Q: What chemical problem does this site pose?

A: The target is a DUF1284 domain-containing protein from Methanomassiliicoccales. The site is mostly loops, where aromatic rings lie among charged side chains and exposed backbone, so a binder must cover greasy patches without stranding polar groups. All structures and binding effects here are computed, not measured.

Q: The target is MREIGLRHHHLLCLRGFVGKGYDRGFVENMARVAGELASPEGLMVRLSASCDDICARCPFNSGGECEQPAVVEKDRSAAAFLELPMAGSFPAAELLALVERRIAGLEDMRSICGECEWVGLCNERLRGGPVRWA

The starting minibinder is SPFRAALDELRRRVREFVEHGPRTLSLAEARAEKRDLFEARQSLVISGLDIDEALEIGDLISDTPEAVRRR

Computed backbone of the complex, before any changes:
């Protein structure tokens, strides 16, 4: 069974991903995870508000725990926006379709992510309409 | 300009962290400084720092050991 682990707000970050992140090691890993989502057939996503496959190369991951404050609150905001539980396993194709349906009415990612470093880029991707997940 | 001044200061702080941080900071201090440096970068990225330059700075911060083992 193909499976990846994602925290909730990373689903939304992956939609807007254009090679952005903390450092190149983080970006390479995030690109790998994005590549899994580009072929969603037979892929399951395990959602939880904890360190995930993207966190595996994050400079703030300390022993499987994120050192960044408020990261779980971002996950709660993302889960509420997507109307998803805080934990669960879902077919990737269903999650991608859900994200595109929910994001279609959204004007500004700040309502979910707050003052994210990359919010300008994410908002550009938001205004561009549905994306091809890569 | 305010942007250039802030970028120059960030690059100065990063250079000092890379060159002296592992030998002068405790583990806790190094982790805190790493967080502060990324927070300062965040302000510049919001103000228009391009992705390639942001990643260069990020690599310098992340590649710096948090502590140097001595003995």
């Amino acid at each position: 069974m193909r499976e990846i682990g994602l925290r909730h707000h990373h689903l939304l970050c992956l939609r807007g991903f254009v090679g952005k992140g903390y450092d190149r090691g983080f970006v390479e890993n995030m690109a790998r995870v994005a590549g899994e989502l580009a072929s969603p057939e037979g892929l399951m996503v395990r959602l939880s508000a904890s360190c995930d496959d993207i966190c595996a190369r994050c400079p703030f991951n300390s022993g499987g725990e994120c050192e960044q404050p408020a990261v779980v609150e971002k996950d709660r905001s993302a889960a509420a926006f997507l109307e998803l539980p805080m934990a669960g396993s879902f077919p990737a194709a269903e999650l991608l379709a859900l994200v595109e349906r929910r994001i279609a009415g959204l004007e500004d990612m700040r309502s979910i992510c707050g003052e994210c470093e990359w919010v300008g880029l994410c908002n550009e991707r938001l205004r561009g309409g549905p994306v091809r997940w890569a | 300009s305010p942007f250039r001044a802030a970028l120059d200061e960030l690059r100065r702080r990063v250079r000092e962290f890379v060159e002296h941080g592992p030998r002068t900071l405790s583990l806790a201090e190094a982790r805190a400084e790493k967080r502060d440096l990324f927070e300062a970068r965040q302000s510049l990225v919001i103000s228009g720092l391009d992705i390639d330059e942001a990643l260069e700075i990020g690599d310098l911060i992340s590649d710096t050991p948090e502590a140097v083992r001595r003995r």

What happens with K34I and Q42H in the binder's second helix? K34 grazes target P59 and F60, while Q42 hydrogen-bonds to the target's E115 backbone and rests against E117.

A: The predicted effect is strongly negative. The model cannot place this variant with confidence, and neither swap can be blamed alone.

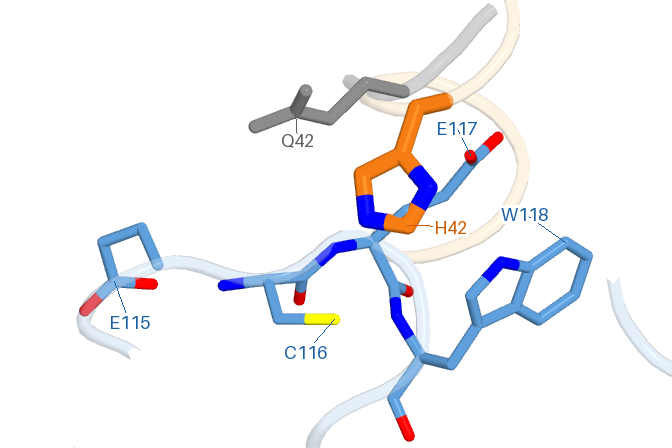
Q42H overlaid on the earlier pose near target E115 and E117, with the old side chain gray, the new one orange and target residues blue. These views use one predicted model apiece and draw its polar contacts as dashes; some don't hold up in repeat predictions, and the text doesn't count them.

Q: And R41I with Q42S? Binder R41 hydrogen-bonds to the backbone of target G21 and Y22, lies against Y22 and forms a salt bridge with E117.

A: The variant is far less likely to bind, by the model. No reliable pose emerges, perhaps because two long polar side chains are shortened at once.

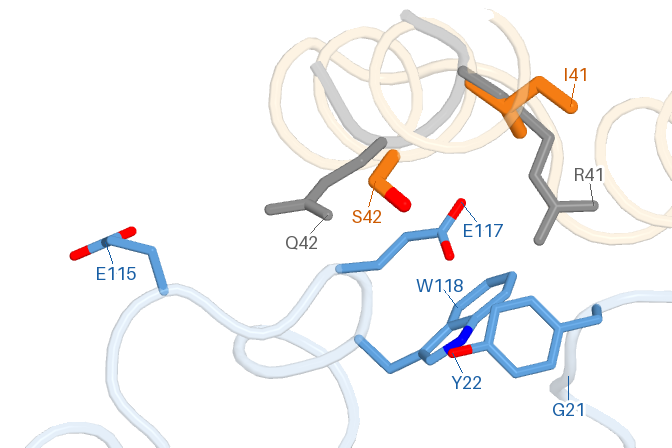
R41I and Q42S overlaid on the earlier pose near target Y22, E115 and E117.

Q: What about D59R in the third helix? Binder D59 sits close to the like-charged target D23, and meets R24 through packing, a salt bridge and a backbone hydrogen bond.

A: It is predicted to be highly deleterious, and the pose becomes uncertain. A long, positive side chain probably suits the neighboring target R24 poorly.

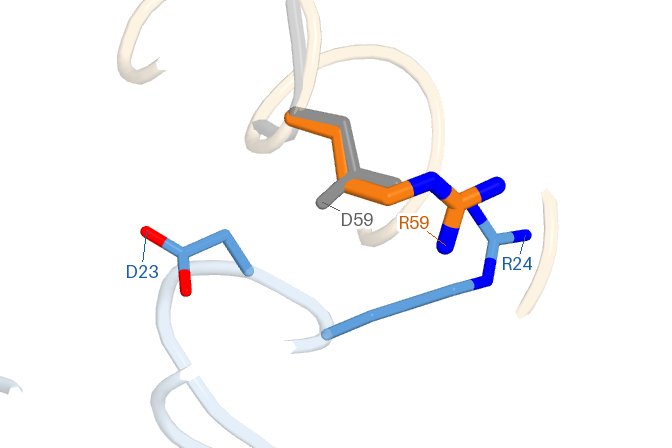
D59R overlaid on the earlier pose beside target D23 and R24.

Q: How does K34F fare, at the binder lysine that only brushes target P59 and F60?

A: By the model, it is much less likely to bind. It has no dependable pose, and the lysine's faint contacts do not explain why.

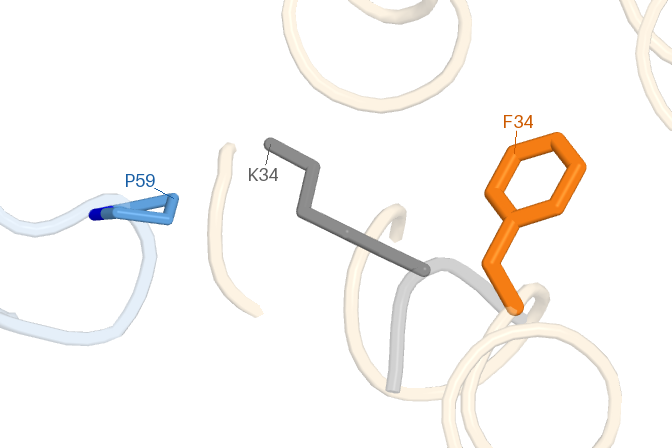
K34F overlaid on the earlier pose near target P59.

Q: And R35K? This second-helix arginine leans on target F60 and hydrogen-bonds to the E67 backbone.

A: The predicted effect is large and negative. Lysine packs against target E67 and forms a salt bridge with it, but gives up both original contacts. Its small amine may be a poor substitute for arginine's broad, flat tip.

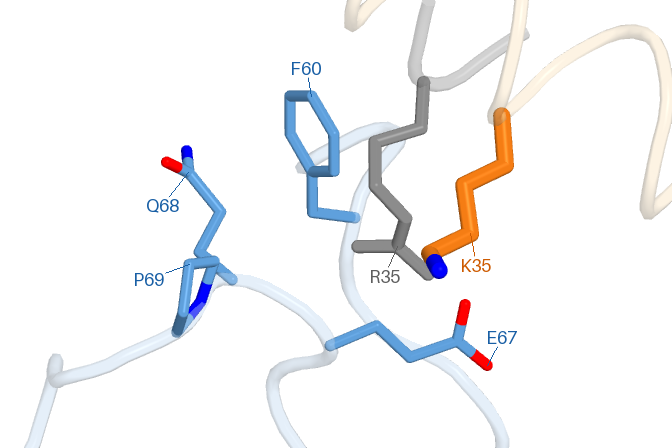
R35K beside target F60 and E67.

Q: What does R41M do, replacing the arginine that touches target G21, Y22 and E117?

A: This swap is predicted to be severely deleterious, with no trustworthy pose. Methionine is long but cannot donate side-chain hydrogen bonds, which the target backbone here probably needs.

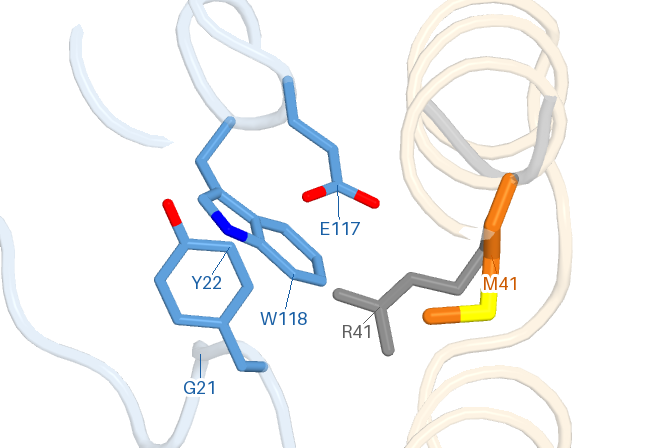
R41M overlaid on the earlier pose near target G21, Y22 and E117.

Q: And R41Q with Q42R, at the neighboring binder positions that both touch target E117?

A: Together they are predicted to be neutral, so the starting sequence remains the best design so far. Q41 keeps a hydrogen bond to the target's Y22 backbone. R42 takes over the salt bridge with target E117, bonds to its backbone and packs against it and W118. Elsewhere, binder K34 pairs with target E67, and binder V45 moves from target E117 to K20. The positive charge can apparently move one position, at least with a hydrogen-bond donor left at 41.

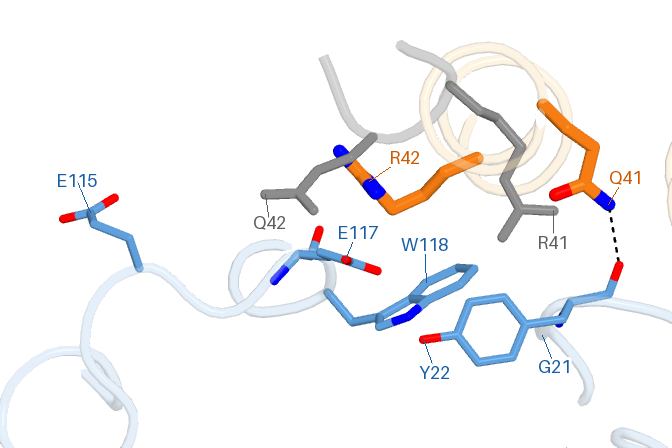
R41Q and Q42R near target Y22, E117 and W118.

Q: What about I46V? This second-helix isoleucine just skims target C116 and E117.

A: The predicted effect is about nil, and the swap is not kept. Valine still grazes target E117, so the missing carbon probably contributes little.

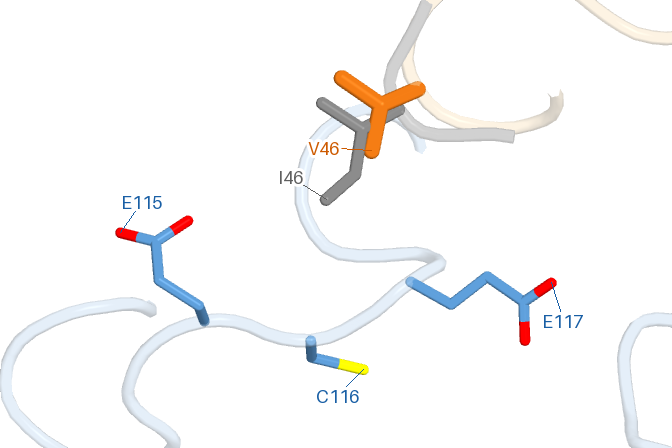
I46V near target C116 and E117.

Q: And F38S with L55F? Binder F38, in the second helix, nestles against target Y22, P59 and F60. Binder L55, in the third, lies against target D23, R24 and V27.

A: This variant is far less likely to bind, by the model, which finds no convincing placement. Losing the ring at 38 and crowding position 55 are both plausible causes.

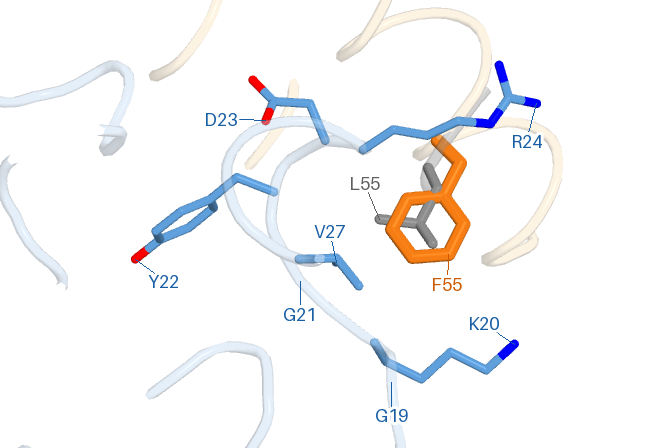
L55F near target D23, R24 and V27.

Q: How does D59E fare, at the binder aspartate beside target D23 and R24?

A: The predicted effect is sharply negative, and the pose is unresolved. The charge is unchanged, which suggests that the extra length fits badly.

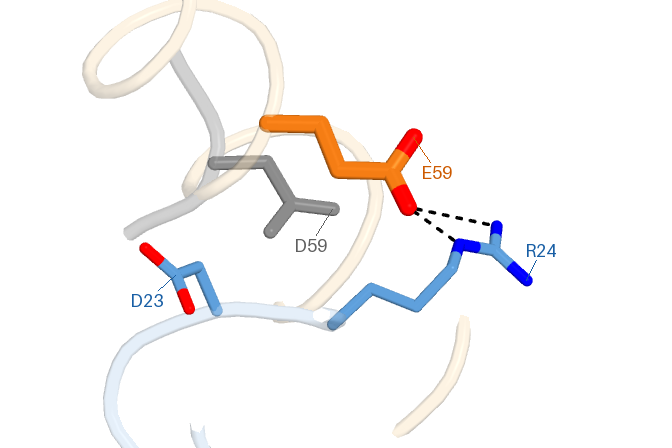
D59E beside target D23 and R24.

Q: And L55I, at the leucine lying against target D23, R24 and V27?

A: It is predicted to be very deleterious. The binder shifts, and isoleucine meets target K20 instead. Binder Q42 gains hydrogen bonds, but R41 loses its bond to target G21, and R31 its salt bridge with target E67. Branching close to the backbone may prevent the original fit.

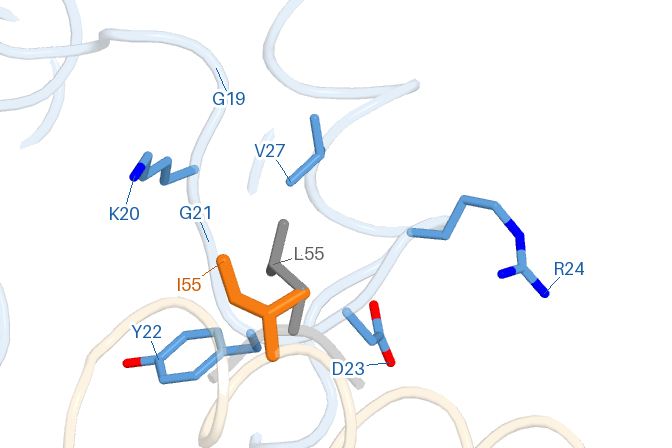
L55I near target K20, D23, R24 and V27.

Q: What about L55Q, at that same leucine?

A: The variant is more likely to bind, by the model, and becomes the best design so far. Glutamine hydrogen-bonds to the target's G21 backbone and packs against G21 and D23. Binder Q42 gains bonds to target Y22 and E117, and binder I51 reaches target K20. Some contacts go, including binder R31's salt bridge and R41's bond to the target's Y22 backbone. An amide probably satisfies this exposed loop in a way a hydrocarbon cannot.

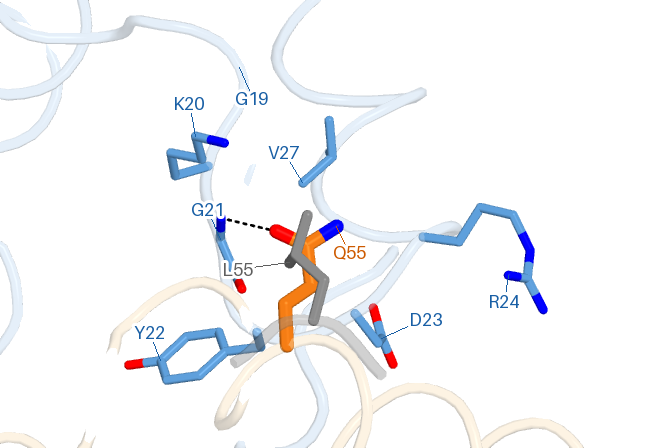
L55Q near target G21, D23 and R24.

Q: With Q55 in place, what does F38W do to the ring resting on target Y22, P59 and F60?

A: It is predicted to be neutral, so F38 stays. Tryptophan keeps those contacts and adds target D23, while binder Q42 loses its bond to target Y22 and its packing on E117. The gain and losses may cancel.

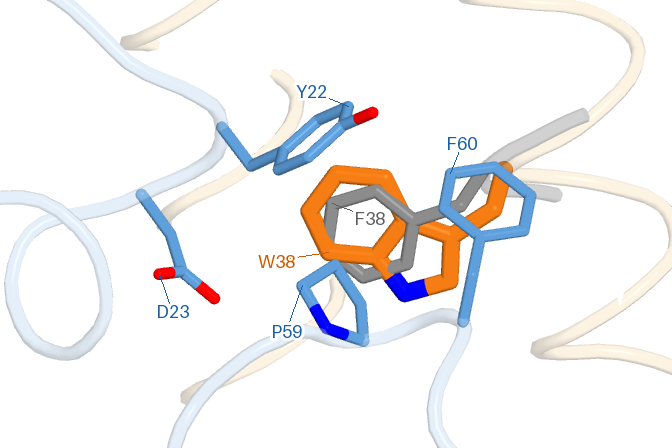
F38W among target Y22, D23, P59 and F60.

Q: And I51R? This third-helix isoleucine now touches target K20, W118 and L121.

A: The predicted effect is heavily negative, and no pose is credible. Arginine would bring charge to a largely greasy patch, next to a positive lysine, which may explain it.

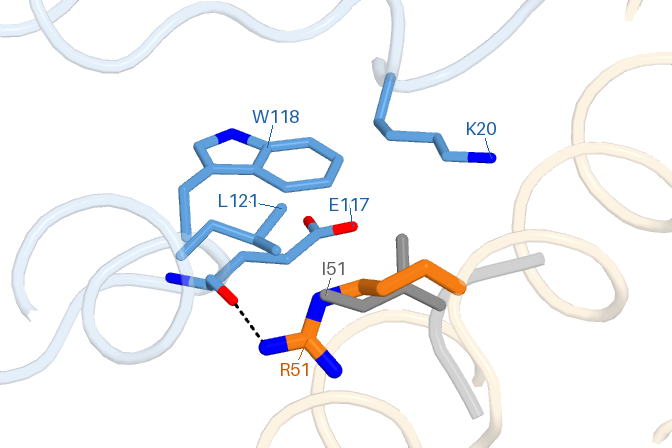
I51R overlaid on the earlier pose near target K20, W118 and L121.

Q: What about R35F with D59N? Binder R35 now packs against target E67 and forms a salt bridge with it. Binder D59 touches target D23 and keeps its salt bridge and backbone bond with R24.

A: The pair is predicted to be beneficial and gives the new best design so far. F35 packs against target F60 and E67. N59 keeps the backbone bond and packing with target R24, without the salt bridge. Ring-to-ring contact may help, as may removing a negative charge near target D23, but the two effects cannot be separated.

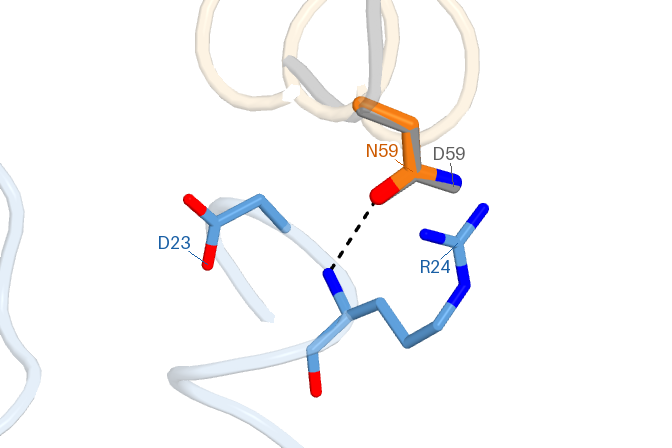
D59N beside target D23 and R24.

Q: And I51A with Q55S on that design? Binder I51 rests on target K20, while Q55 bonds to the target's G21 backbone and packs against G21 and D23.

A: By the model, the variant is much less likely to bind. Alanine makes no lasting contact, serine only grazes target Y22, and binder Q42 loses contacts with target Y22, Q68 and E117. The new side chains are probably too short, though their separate costs are unknown.

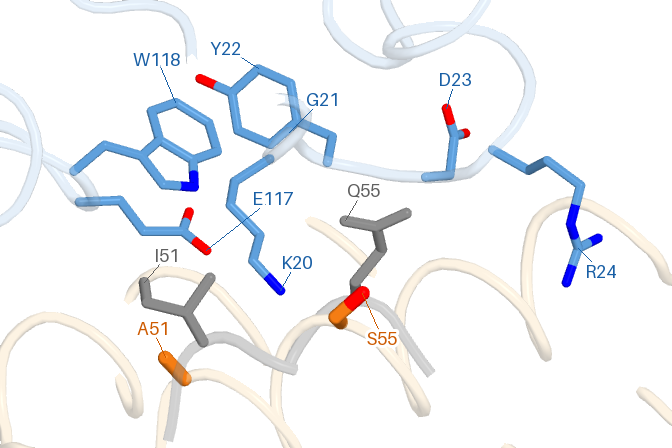
I51A and Q55S near target K20, G21, Y22 and D23.

Q: Which design is best overall?

A: The one carrying R35F, L55Q and D59N. It has a confidently predicted interface and is far more likely to bind than the start, by the model. Its sequence is SPFRAALDELRRRVREFVEHGPRTLSLAEARAEKFDLFEARQSLVISGLDIDEAQEIGNLISDTPEAVRRR

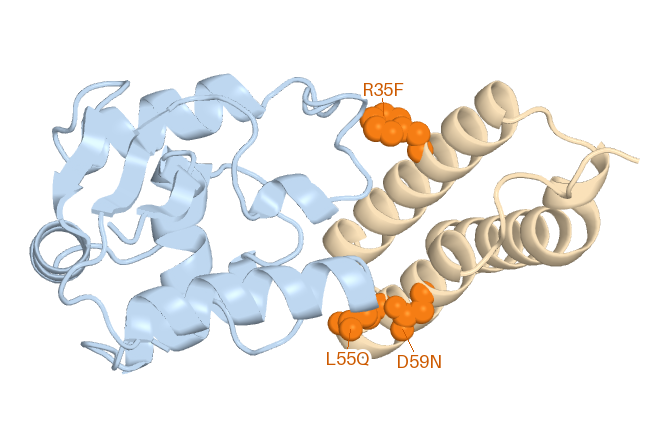
The final complex, with the target pale blue, the binder pale orange and the changed side chains as orange spheres.

Q: What does this target want from a binder?

A: In the binder's second helix, the predictions favor an aromatic ring at 38 against target Y22, P59 and F60. They also favor hydrogen-bond donors at 41 and 42, with an arginine at one of them facing target E117. In the third helix, they favor a hydrophobic side chain such as isoleucine at 51, glutamine at 55 to reach the target's G21 backbone, and a short polar residue at 59 beside target R24. F35 and N59 are favored as a pair.

They disfavor methionine at 41, lysine at 35, phenylalanine at 34, arginine at 51, isoleucine at 55, longer charged residues at 59, and shortening 51 and 55 together.